# Interface chemistry of a nanobody against a PadR N-terminal domain

The target is the N-terminal region of a PadR-type transcription regulator from Bacillota, and the binder is a nanobody. Residues in both chains are numbered sequentially.

Target sequence: MARKSKKGQTYRHTPAFILLFLVRENLYGAALLNTLQKELPWYHTDSAVIYRSLQDLEQEGAVKSYWETDTAGPARKWYQITPKGLERLQEFKEDIEMRKRNLEFFLDSYETFRRRTEK

Starting nanobody, the first template: QVQLQESGGGLVQPGGSLRLSCAASGSVYVNADRGWYRQTPGNQRELVATILAILRKEYADSLKGRFTISRENAENTVYLQMNSLKPEDTAIYYCKYTIRRGGGRELDYWGQGTQVTVSS

Backbone model:
Amino acid sequence: MARKSKKGQTYRHTPAFILLFLVRENLYGAALLNTLQKELPWYHTDSAVIYRSLQDLEQEGAVKSYWETDTAGPARKWYQITPKGLERLQEFKEDIEMRKRNLEFFLDSYETFRRRTEK
Amino acid sequence: QVQLQESGGGLVQPGGSLRLSCAASGSVYVNADRGWYRQTPGNQRELVATILAILRKEYADSLKGRFTISRENAENTVYLQMNSLKPEDTAIYYCKYTIRRGGGRELDYWGQGTQVTVSS
Repeated sequence: MARKSKKGQTYRHTPAFILLFLVRENLYGAALLNTLQKELPWYHTDSAVIYRSLQDLEQEGAVKSYWETDTAGPARKWYQITPKGLERLQEFKEDIEMRKRNLEFFLDSYETFRRRTEK
Repeated sequence: QVQLQESGGGLVQPGGSLRLSCAASGSVYVNADRGWYRQTPGNQRELVATILAILRKEYADSLKGRFTISRENAENTVYLQMNSLKPEDTAIYYCKYTIRRGGGRELDYWGQGTQVTVSS
């Protein structure tokens, strides 16, 4: 339930984090998944969500991809953020700020009600 | 490949101002770090300022308030506005672009440098 209780809620901010990490460096899909899991240990996602998000971002022009061999292994599909991606990231930031305020209201209200019942 | 060309250097009196420009051509990523360094004879290049894709700026502490780094939106250009120039600001100024990739790899590109001379 909590991990994927509502389809849209789990996936809503995956594109935002993808863009955020690509501001720092170009990455391929598996590296993005690993970065998300490392930085956000309670944010449950999988490779299908990552690649679907990358596809949507590329379709809207927020990222673009290229093939390159970084090591002796096979070529990998790397992603880079575009100027449209930076605009989209700013939009995500504004949305996340509003959602943060809602969550803070909930937590503050919960503590106020708890104190009234506990003394 | 990225090629960088600086312009805007020259001779200026103390207290004066100059605006350096760095134009990049070739395959440039919007998320490249862009920066300015300077060098005097016999010394290592020192950081002046950097700017990230999200416009976060970092300066050498001694230059805050006198120098401003900026970049043109949608252009492969970075600028350094230098105000209240002092003789100790005399140096060759270099433009640098850094492209980062996962795994801790960096690709650095340097310009040829432009001379700034502050003298009375």

Every structure and every outcome below is a model's computed view of the interface; nothing here was measured at the bench.

## CDR1 and the charged stretch of CDR3

The first variant carries two mutations, V30I in CDR1 and R101A in CDR3. In the template, the binder's Val30 sits against the target's Ile81, Thr82, Pro83 and Leu86, where a strand runs through a loop into a helix. The binder's Arg101 forms a salt bridge with the target's Glu68 and lies against its Trp78. The V30I, R101A variant is predicted to engage the target far less strongly than the template, which is kept. Neither new side chain is placed with any certainty. Alanine offers neither charge for Glu68 nor much surface for Trp78, which may contribute, but the two mutations cannot be separated here.

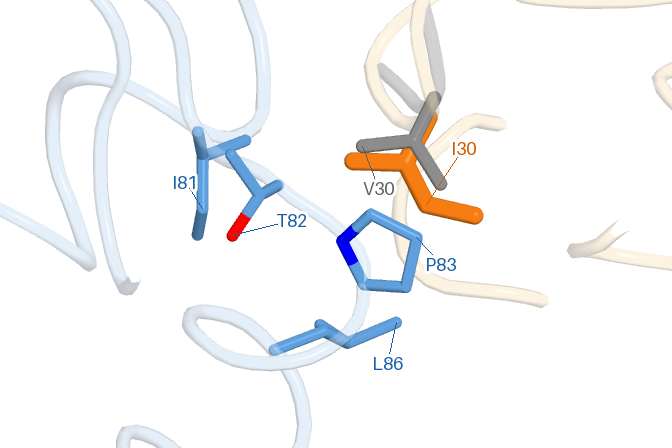
Close-up of V30I in the binder, with the old side chain in gray, the new one in orange and the target's Ile81, Thr82, Pro83 and Leu86 in blue. In every panel, a dashed line is a polar contact in that particular model; some don't hold up in repeat predictions, and the text doesn't count them.

The next variant is R105Y, in CDR3. The side chain of the binder's Arg105 hydrogen-bonds to the backbone of the target's Asp70. The way I read the prediction, R105Y is a non-event for binding, and the template stays as it is. Tyr105 holds no lasting contact with the target, while the binder's Arg101 gains a salt bridge with Asp70. That new charge pairing may offset the lost hydrogen bond.

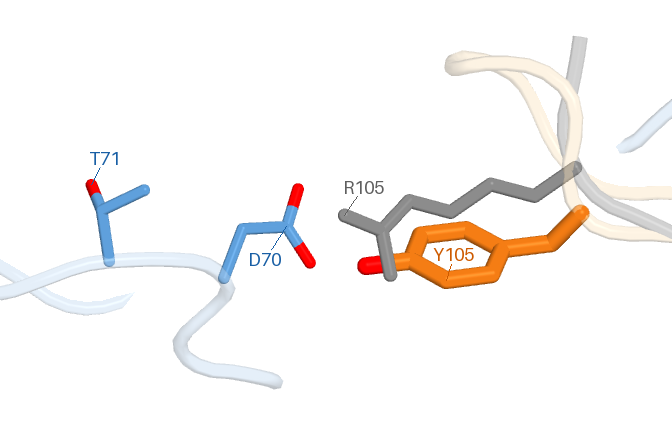
Close-up of R105Y in the binder, with the target's Asp70 and Thr71.

N31T returns to CDR1. The side chain of the binder's Asn31 hydrogen-bonds to the backbone of the target's Leu22. The residue also hydrogen-bonds to the target's Asn26 and lies against Val23 and Ile81. Variant N31T, scored against the target: a large predicted loss in affinity. The template is retained. The model cannot settle where Thr31 goes. Threonine is shorter and lacks asparagine's amide group, so it is probably less able to maintain this set of polar contacts.

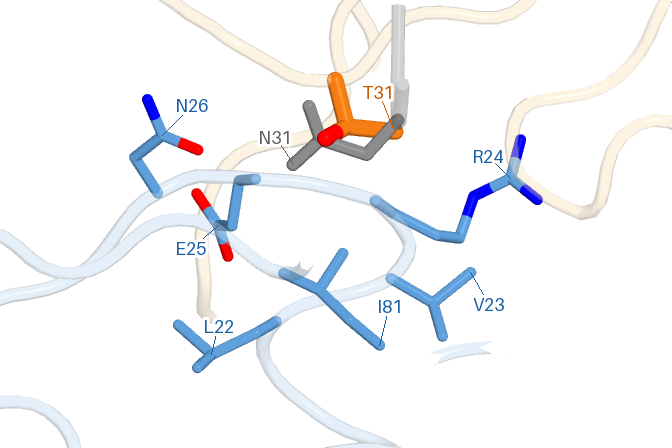
Close-up of N31T in the binder, with the target's Leu22, Val23, Arg24, Glu25, Asn26 and Ile81.

V30S changes the valine described above, which touches the target's Ile81, Thr82, Pro83 and Leu86. In the presence of V30S, predicted binding to the target appears diminished, and the template does not change. Ser30 has no dependable position in the model. Serine is smaller and polar, so it likely suits this mostly greasy patch less well than valine does.

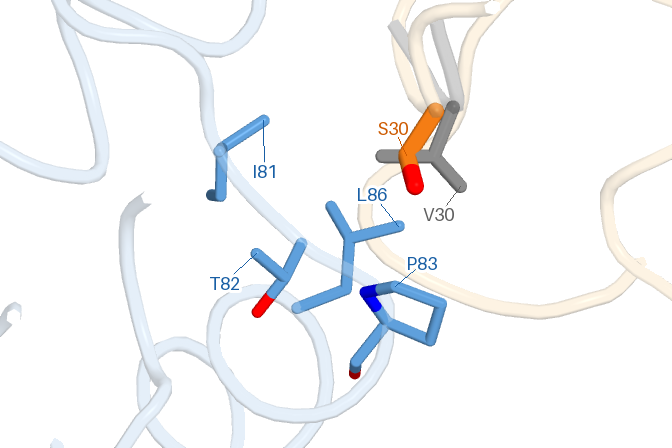
Close-up of V30S in the binder, with the target's Ile81, Thr82, Pro83 and Leu86.

## CDR3 along the target's strands

The following variant combines R101F and R105K, both in CDR3. In the template, the binder's Arg101 pairs with the target's Glu68 and lies against Trp78, while Arg105 hydrogen-bonds to the backbone of Asp70. For R101F with R105K, the predicted binding call is improved relative to the template, and both mutations are carried forward. Phe101 now rests against the target's Asn26 and Trp78, whereas Lys105 makes no lasting contact. An aromatic ring beside Trp78 plausibly compensates for the lost salt bridge, although the pair was only tested together.

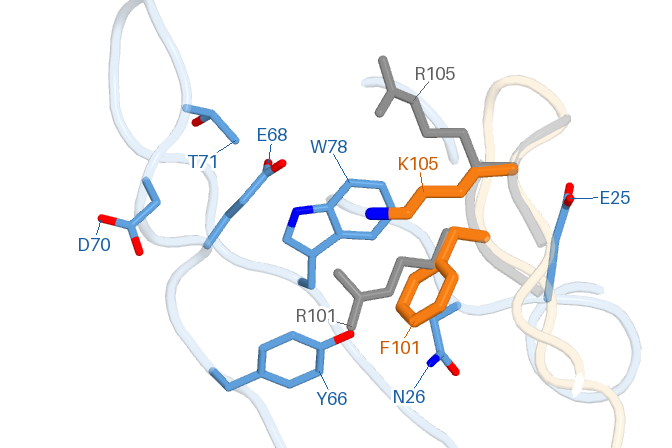
Close-up of R101F and R105K in the binder, with the target's Glu25, Asn26, Tyr66, Glu68, Asp70, Thr71 and Trp78.

R100Q alters the neighbouring CDR3 residue. The binder's Arg100 lies against the target's Glu25, and its backbone hydrogen-bonds to the backbone of Asn26. The R100Q variant is predicted to engage the target far less strongly than the template, which is kept. Gln100 is not reliably placed. Glutamine is polar but uncharged, so the likely cost is the positive charge next to the acidic Glu25.

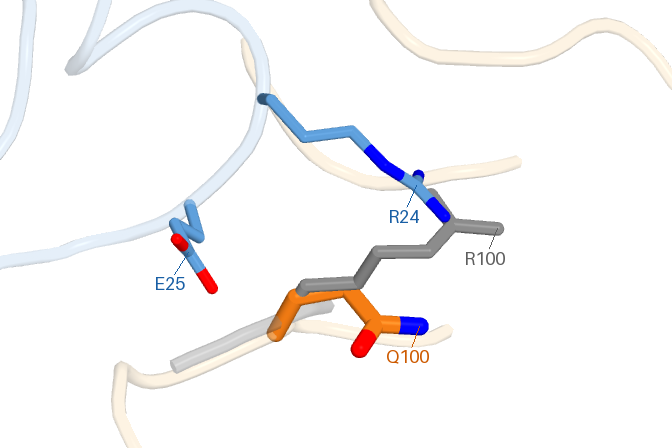
Close-up of R100Q in the binder, with the target's Arg24 and Glu25.

V30I then appears together with G102K. The binder's Val30 still covers the target's Ile81, Thr82, Pro83 and Leu86, and Gly102 in CDR3 forms a backbone-to-backbone hydrogen bond with Asn26. As I see it, V30I with G102K is a loss for predicted binding, and neither mutation is kept. Ile30 touches the same target residues as valine did. Lys102 keeps the backbone bond, and its side chain reaches the target's Leu27, Tyr28, Ala31 and Trp78. The contacts therefore do not explain the loss. One possibility is that a long, charged chain pays a price for lying on largely nonpolar neighbours.

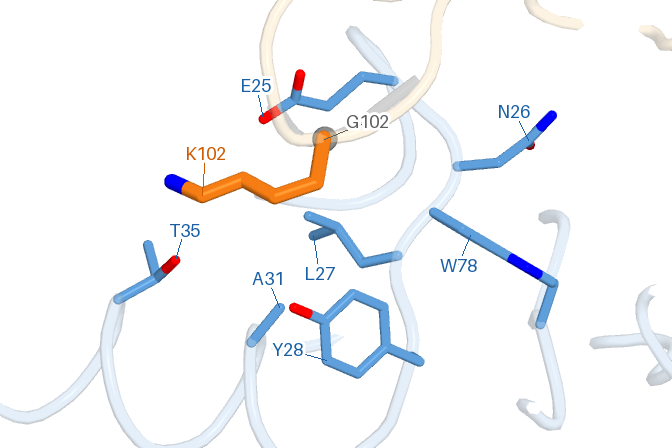
Close-up of G102K in the binder, with the target's Glu25, Asn26, Leu27, Tyr28, Ala31, Thr35 and Trp78.

## Position 29 and its partners in CDR3

Y29R in CDR1 is paired with F101Y in CDR3. In the current template, the binder's Tyr29 lies against the target's Asn26 and Gln80, and Phe101 against Asn26 and Trp78. Variant Y29R, F101Y, scored against the target: a large predicted loss in affinity. The template stands. Neither replacement is confidently positioned. Arginine brings a positive charge and tyrosine an extra hydroxyl, but nothing here shows which change matters more.

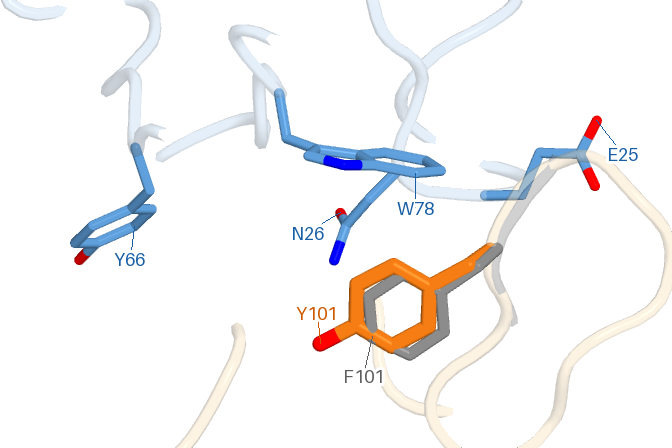
Close-up of F101Y in the binder, with the target's Glu25, Asn26, Tyr66 and Trp78.

Y29D and F101M change the same two binder residues, whose template contacts are with the target's Asn26 and Gln80 and with Asn26 and Trp78, respectively. In the presence of Y29D and F101M, predicted binding appears diminished, so the template is unchanged. Asp29 hydrogen-bonds to Gln80, and Met101 touches Tyr66 as well as Asn26 and Trp78. The binder's Arg100 also comes to lie against the target's Arg24. That places two positive charges close together, a possible penalty, though the cause remains uncertain.

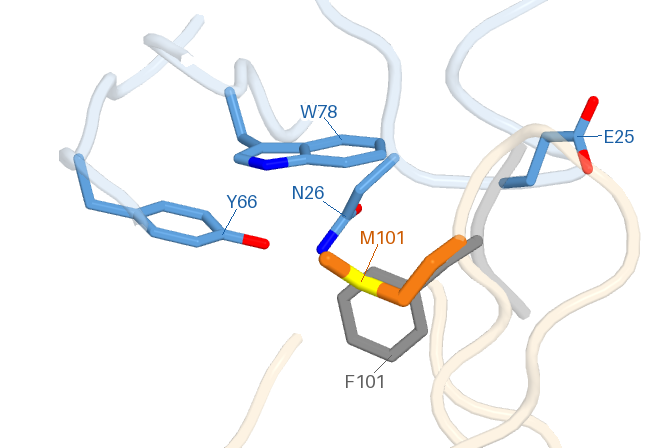
Close-up of F101M in the binder, with the target's Glu25, Asn26, Tyr66 and Trp78.

Y29Q is combined with K105R. The binder's Tyr29 touches the target's Asn26 and Gln80, while Lys105 has no lasting contact. With Y29Q and K105R, the predicted binding call is improved relative to the template, and both mutations are carried forward. Gln29 hydrogen-bonds to Asn26 and still lies against Gln80, and Arg105 forms a salt bridge with the target's Glu68. A polar side chain among polar partners and a new pairing of opposite charges could both help; their shares are unknown.

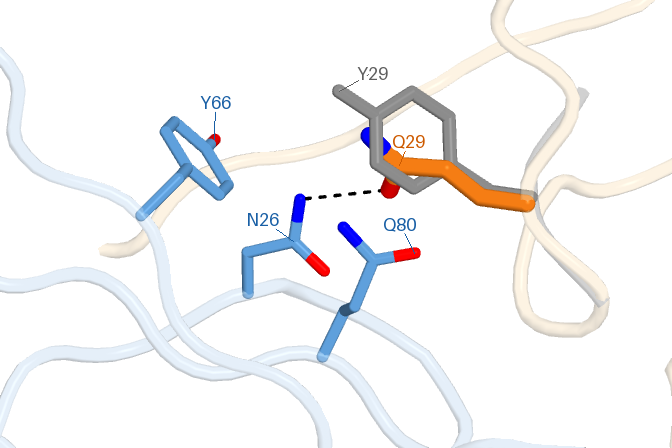
Close-up of Y29Q in the binder, with the target's Asn26, Tyr66 and Gln80.

## The CDR3 backbone, Glu68 and CDR2

G102L places a side chain on the CDR3 glycine whose backbone hydrogen-bonds to the backbone of the target's Asn26. The G102L variant is predicted to engage the target far less strongly than the template, which is retained. The backbone bond survives, and Leu102 adds contacts with the target's Leu27, Tyr28 and Trp78. More contact does not mean better predicted binding here. The bulk of any side chain at this point may be the problem, but the contacts alone do not show it.

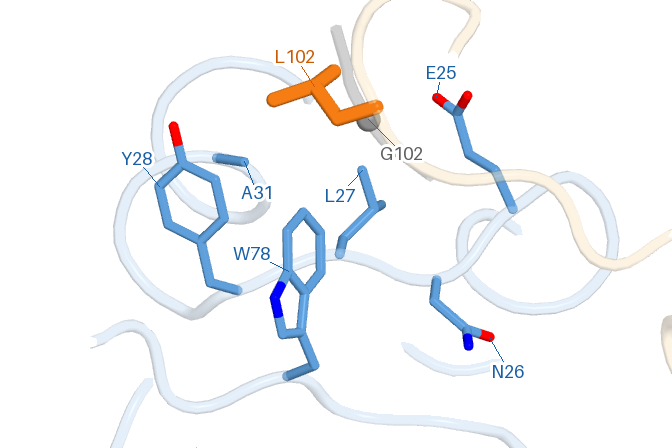
Close-up of G102L in the binder, with the target's Glu25, Asn26, Leu27, Tyr28, Ala31 and Trp78.

L52R in CDR2 comes with R105G in CDR3. The binder's Leu52 has no lasting contact with the target, whereas Arg105 holds the salt bridge with Glu68. To my reading, L52R with R105G is a loss for predicted binding, and the template keeps both original residues. Arg52 finds no stable partner, and Gly105 has no side chain with which to reach Glu68. The missing salt bridge is a reasonable suspect, but L52R may also contribute.

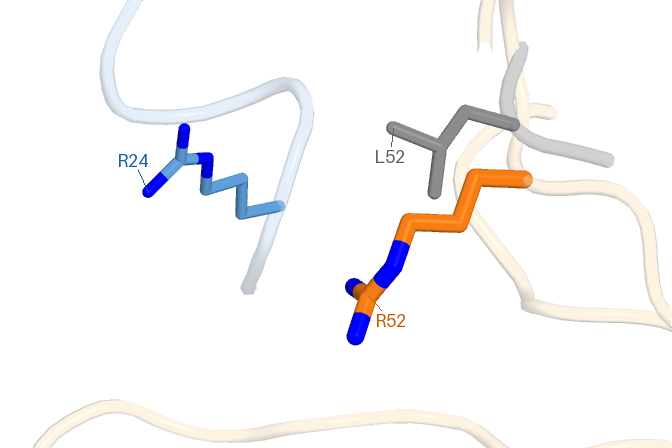
Close-up of L52R in the binder, with the target's Arg24.

R105H changes the CDR3 arginine alone, again at the salt bridge with the target's Glu68. Variant R105H, scored against the target: a predicted loss in affinity. Arg105 remains in the template. His105 makes no lasting contact. Histidine is shorter than arginine and mostly uncharged at neutral pH, so it is likely a poorer partner for the acidic Glu68.

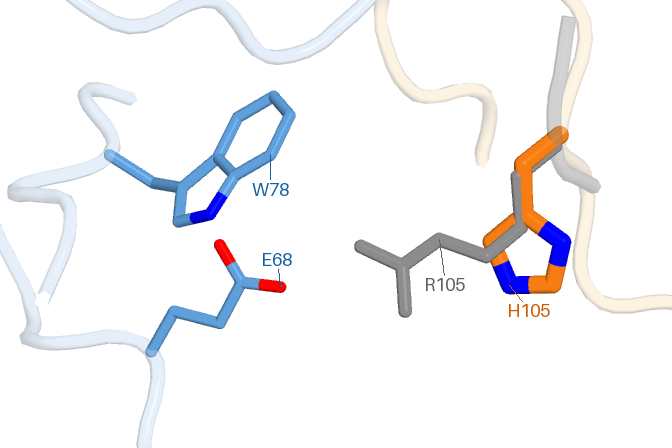
Close-up of R105H in the binder, with the target's Glu68 and Trp78.

R100Y replaces the arginine that lies against the target's Glu25 and whose backbone bonds to that of Asn26. In the presence of R100Y, predicted binding appears greatly diminished, and the template is kept. The model gives Tyr100 no clear position. Tyrosine has size but no positive charge, so the loss probably again reflects the missing complement to Glu25.

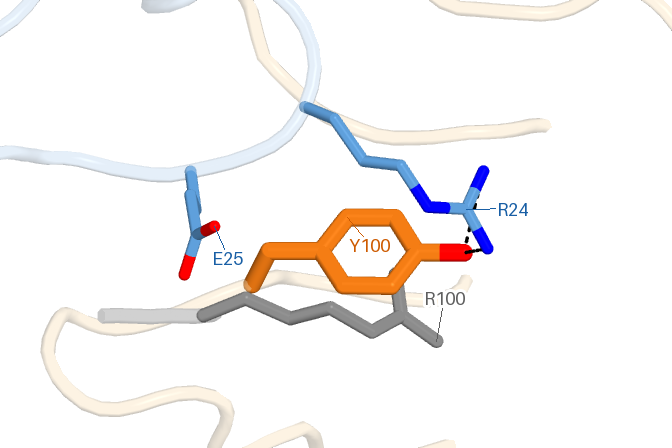
Close-up of R100Y in the binder, with the target's Arg24 and Glu25.

## CDR1 with CDR3, and the CDR2 edge

V30Y is paired with F101I. The binder's Val30 fills the patch formed by the target's Ile81, Thr82, Pro83 and Leu86, and Phe101 lies against Asn26 and Trp78. For V30Y with F101I, the predicted binding call is greatly weakened relative to the template, which does not change. Neither new residue is placed with confidence. Tyrosine is much larger than valine, and isoleucine lacks the aromatic ring of phenylalanine; either could be responsible.

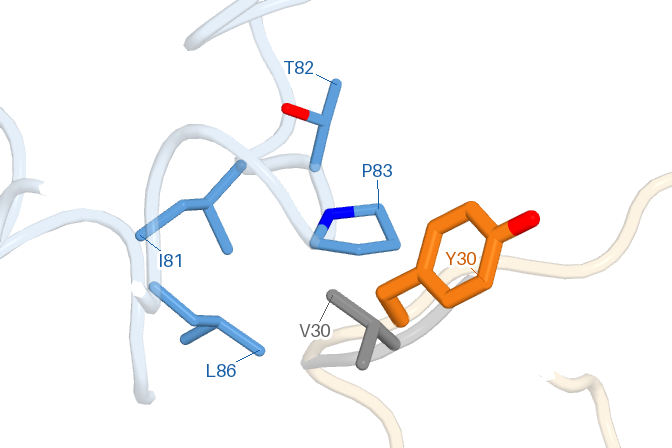
Close-up of V30Y in the binder, with the target's Ile81, Thr82, Pro83 and Leu86.

L52N changes the CDR2 leucine that has no lasting contact with the target. The L52N variant is predicted to engage the target more strongly than the template, and Asn52 is carried forward. Like leucine, Asn52 makes no lasting contact, so the interface offers no direct explanation for the gain.

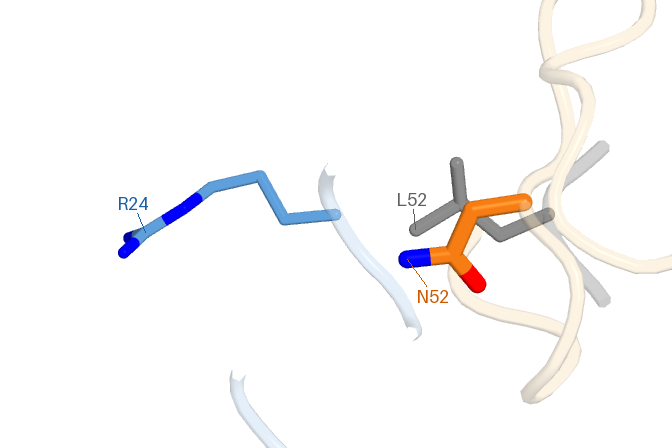
Close-up of L52N in the binder, with the target's Arg24.

The L52N variant is thus the best design overall. It differs from the starting nanobody by Y29Q, L52N and R101F, with arginine restored at position 105. It is predicted to bind far better than the start, and its modelled interface carries moderate confidence.

Final nanobody: QVQLQESGGGLVQPGGSLRLSCAASGSVQVNADRGWYRQTPGNQRELVATINAILRKEYADSLKGRFTISRENAENTVYLQMNSLKPEDTAIYYCKYTIRFGGGRELDYWGQGTQVTVSS

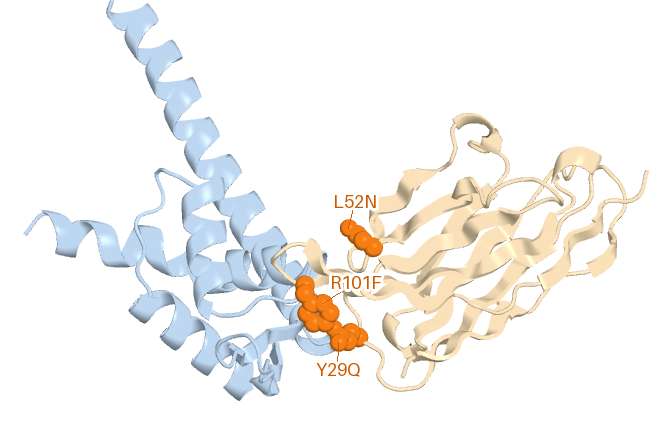
The whole final complex, with the target in pale blue, the binder in pale orange and the side chains that differ from the start as orange spheres.

## What this target wants from a binder

The predictions favor a compact, nonpolar residue at binder position 30, facing the target's Ile81, Thr82, Pro83 and Leu86. Valine is retained throughout. Serine alone weakens predicted binding, while isoleucine and tyrosine were tried only alongside other mutations. Next to it, Asn31 appears valuable for its polar contacts with Leu22 and Asn26, and threonine is a poor substitute. At position 29, glutamine accompanies a gain, but no variant isolates it.

In CDR3, the predictions favor arginine at position 100, near Glu25; neutral glutamine and tyrosine both bring large losses. Phenylalanine at 101 suits the surface around Trp78, though each of its replacements was tested with a second mutation. Glycine is favored at 102, since lysine and leucine add contacts without adding predicted affinity, the lysine case being shared with V30I. With Phe101 in place, arginine at 105 is favored for its salt bridge with Glu68, and histidine alone is worse.

In CDR2, asparagine at 52 is favored for reasons the contacts do not reveal. Ala53 and Ile54, which touch Leu86 and Val23, were never varied, so their importance remains open. The main things to avoid are losing positive charge opposite Glu25 and Glu68, placing a polar residue at position 30, and judging a mutation by its added contacts alone.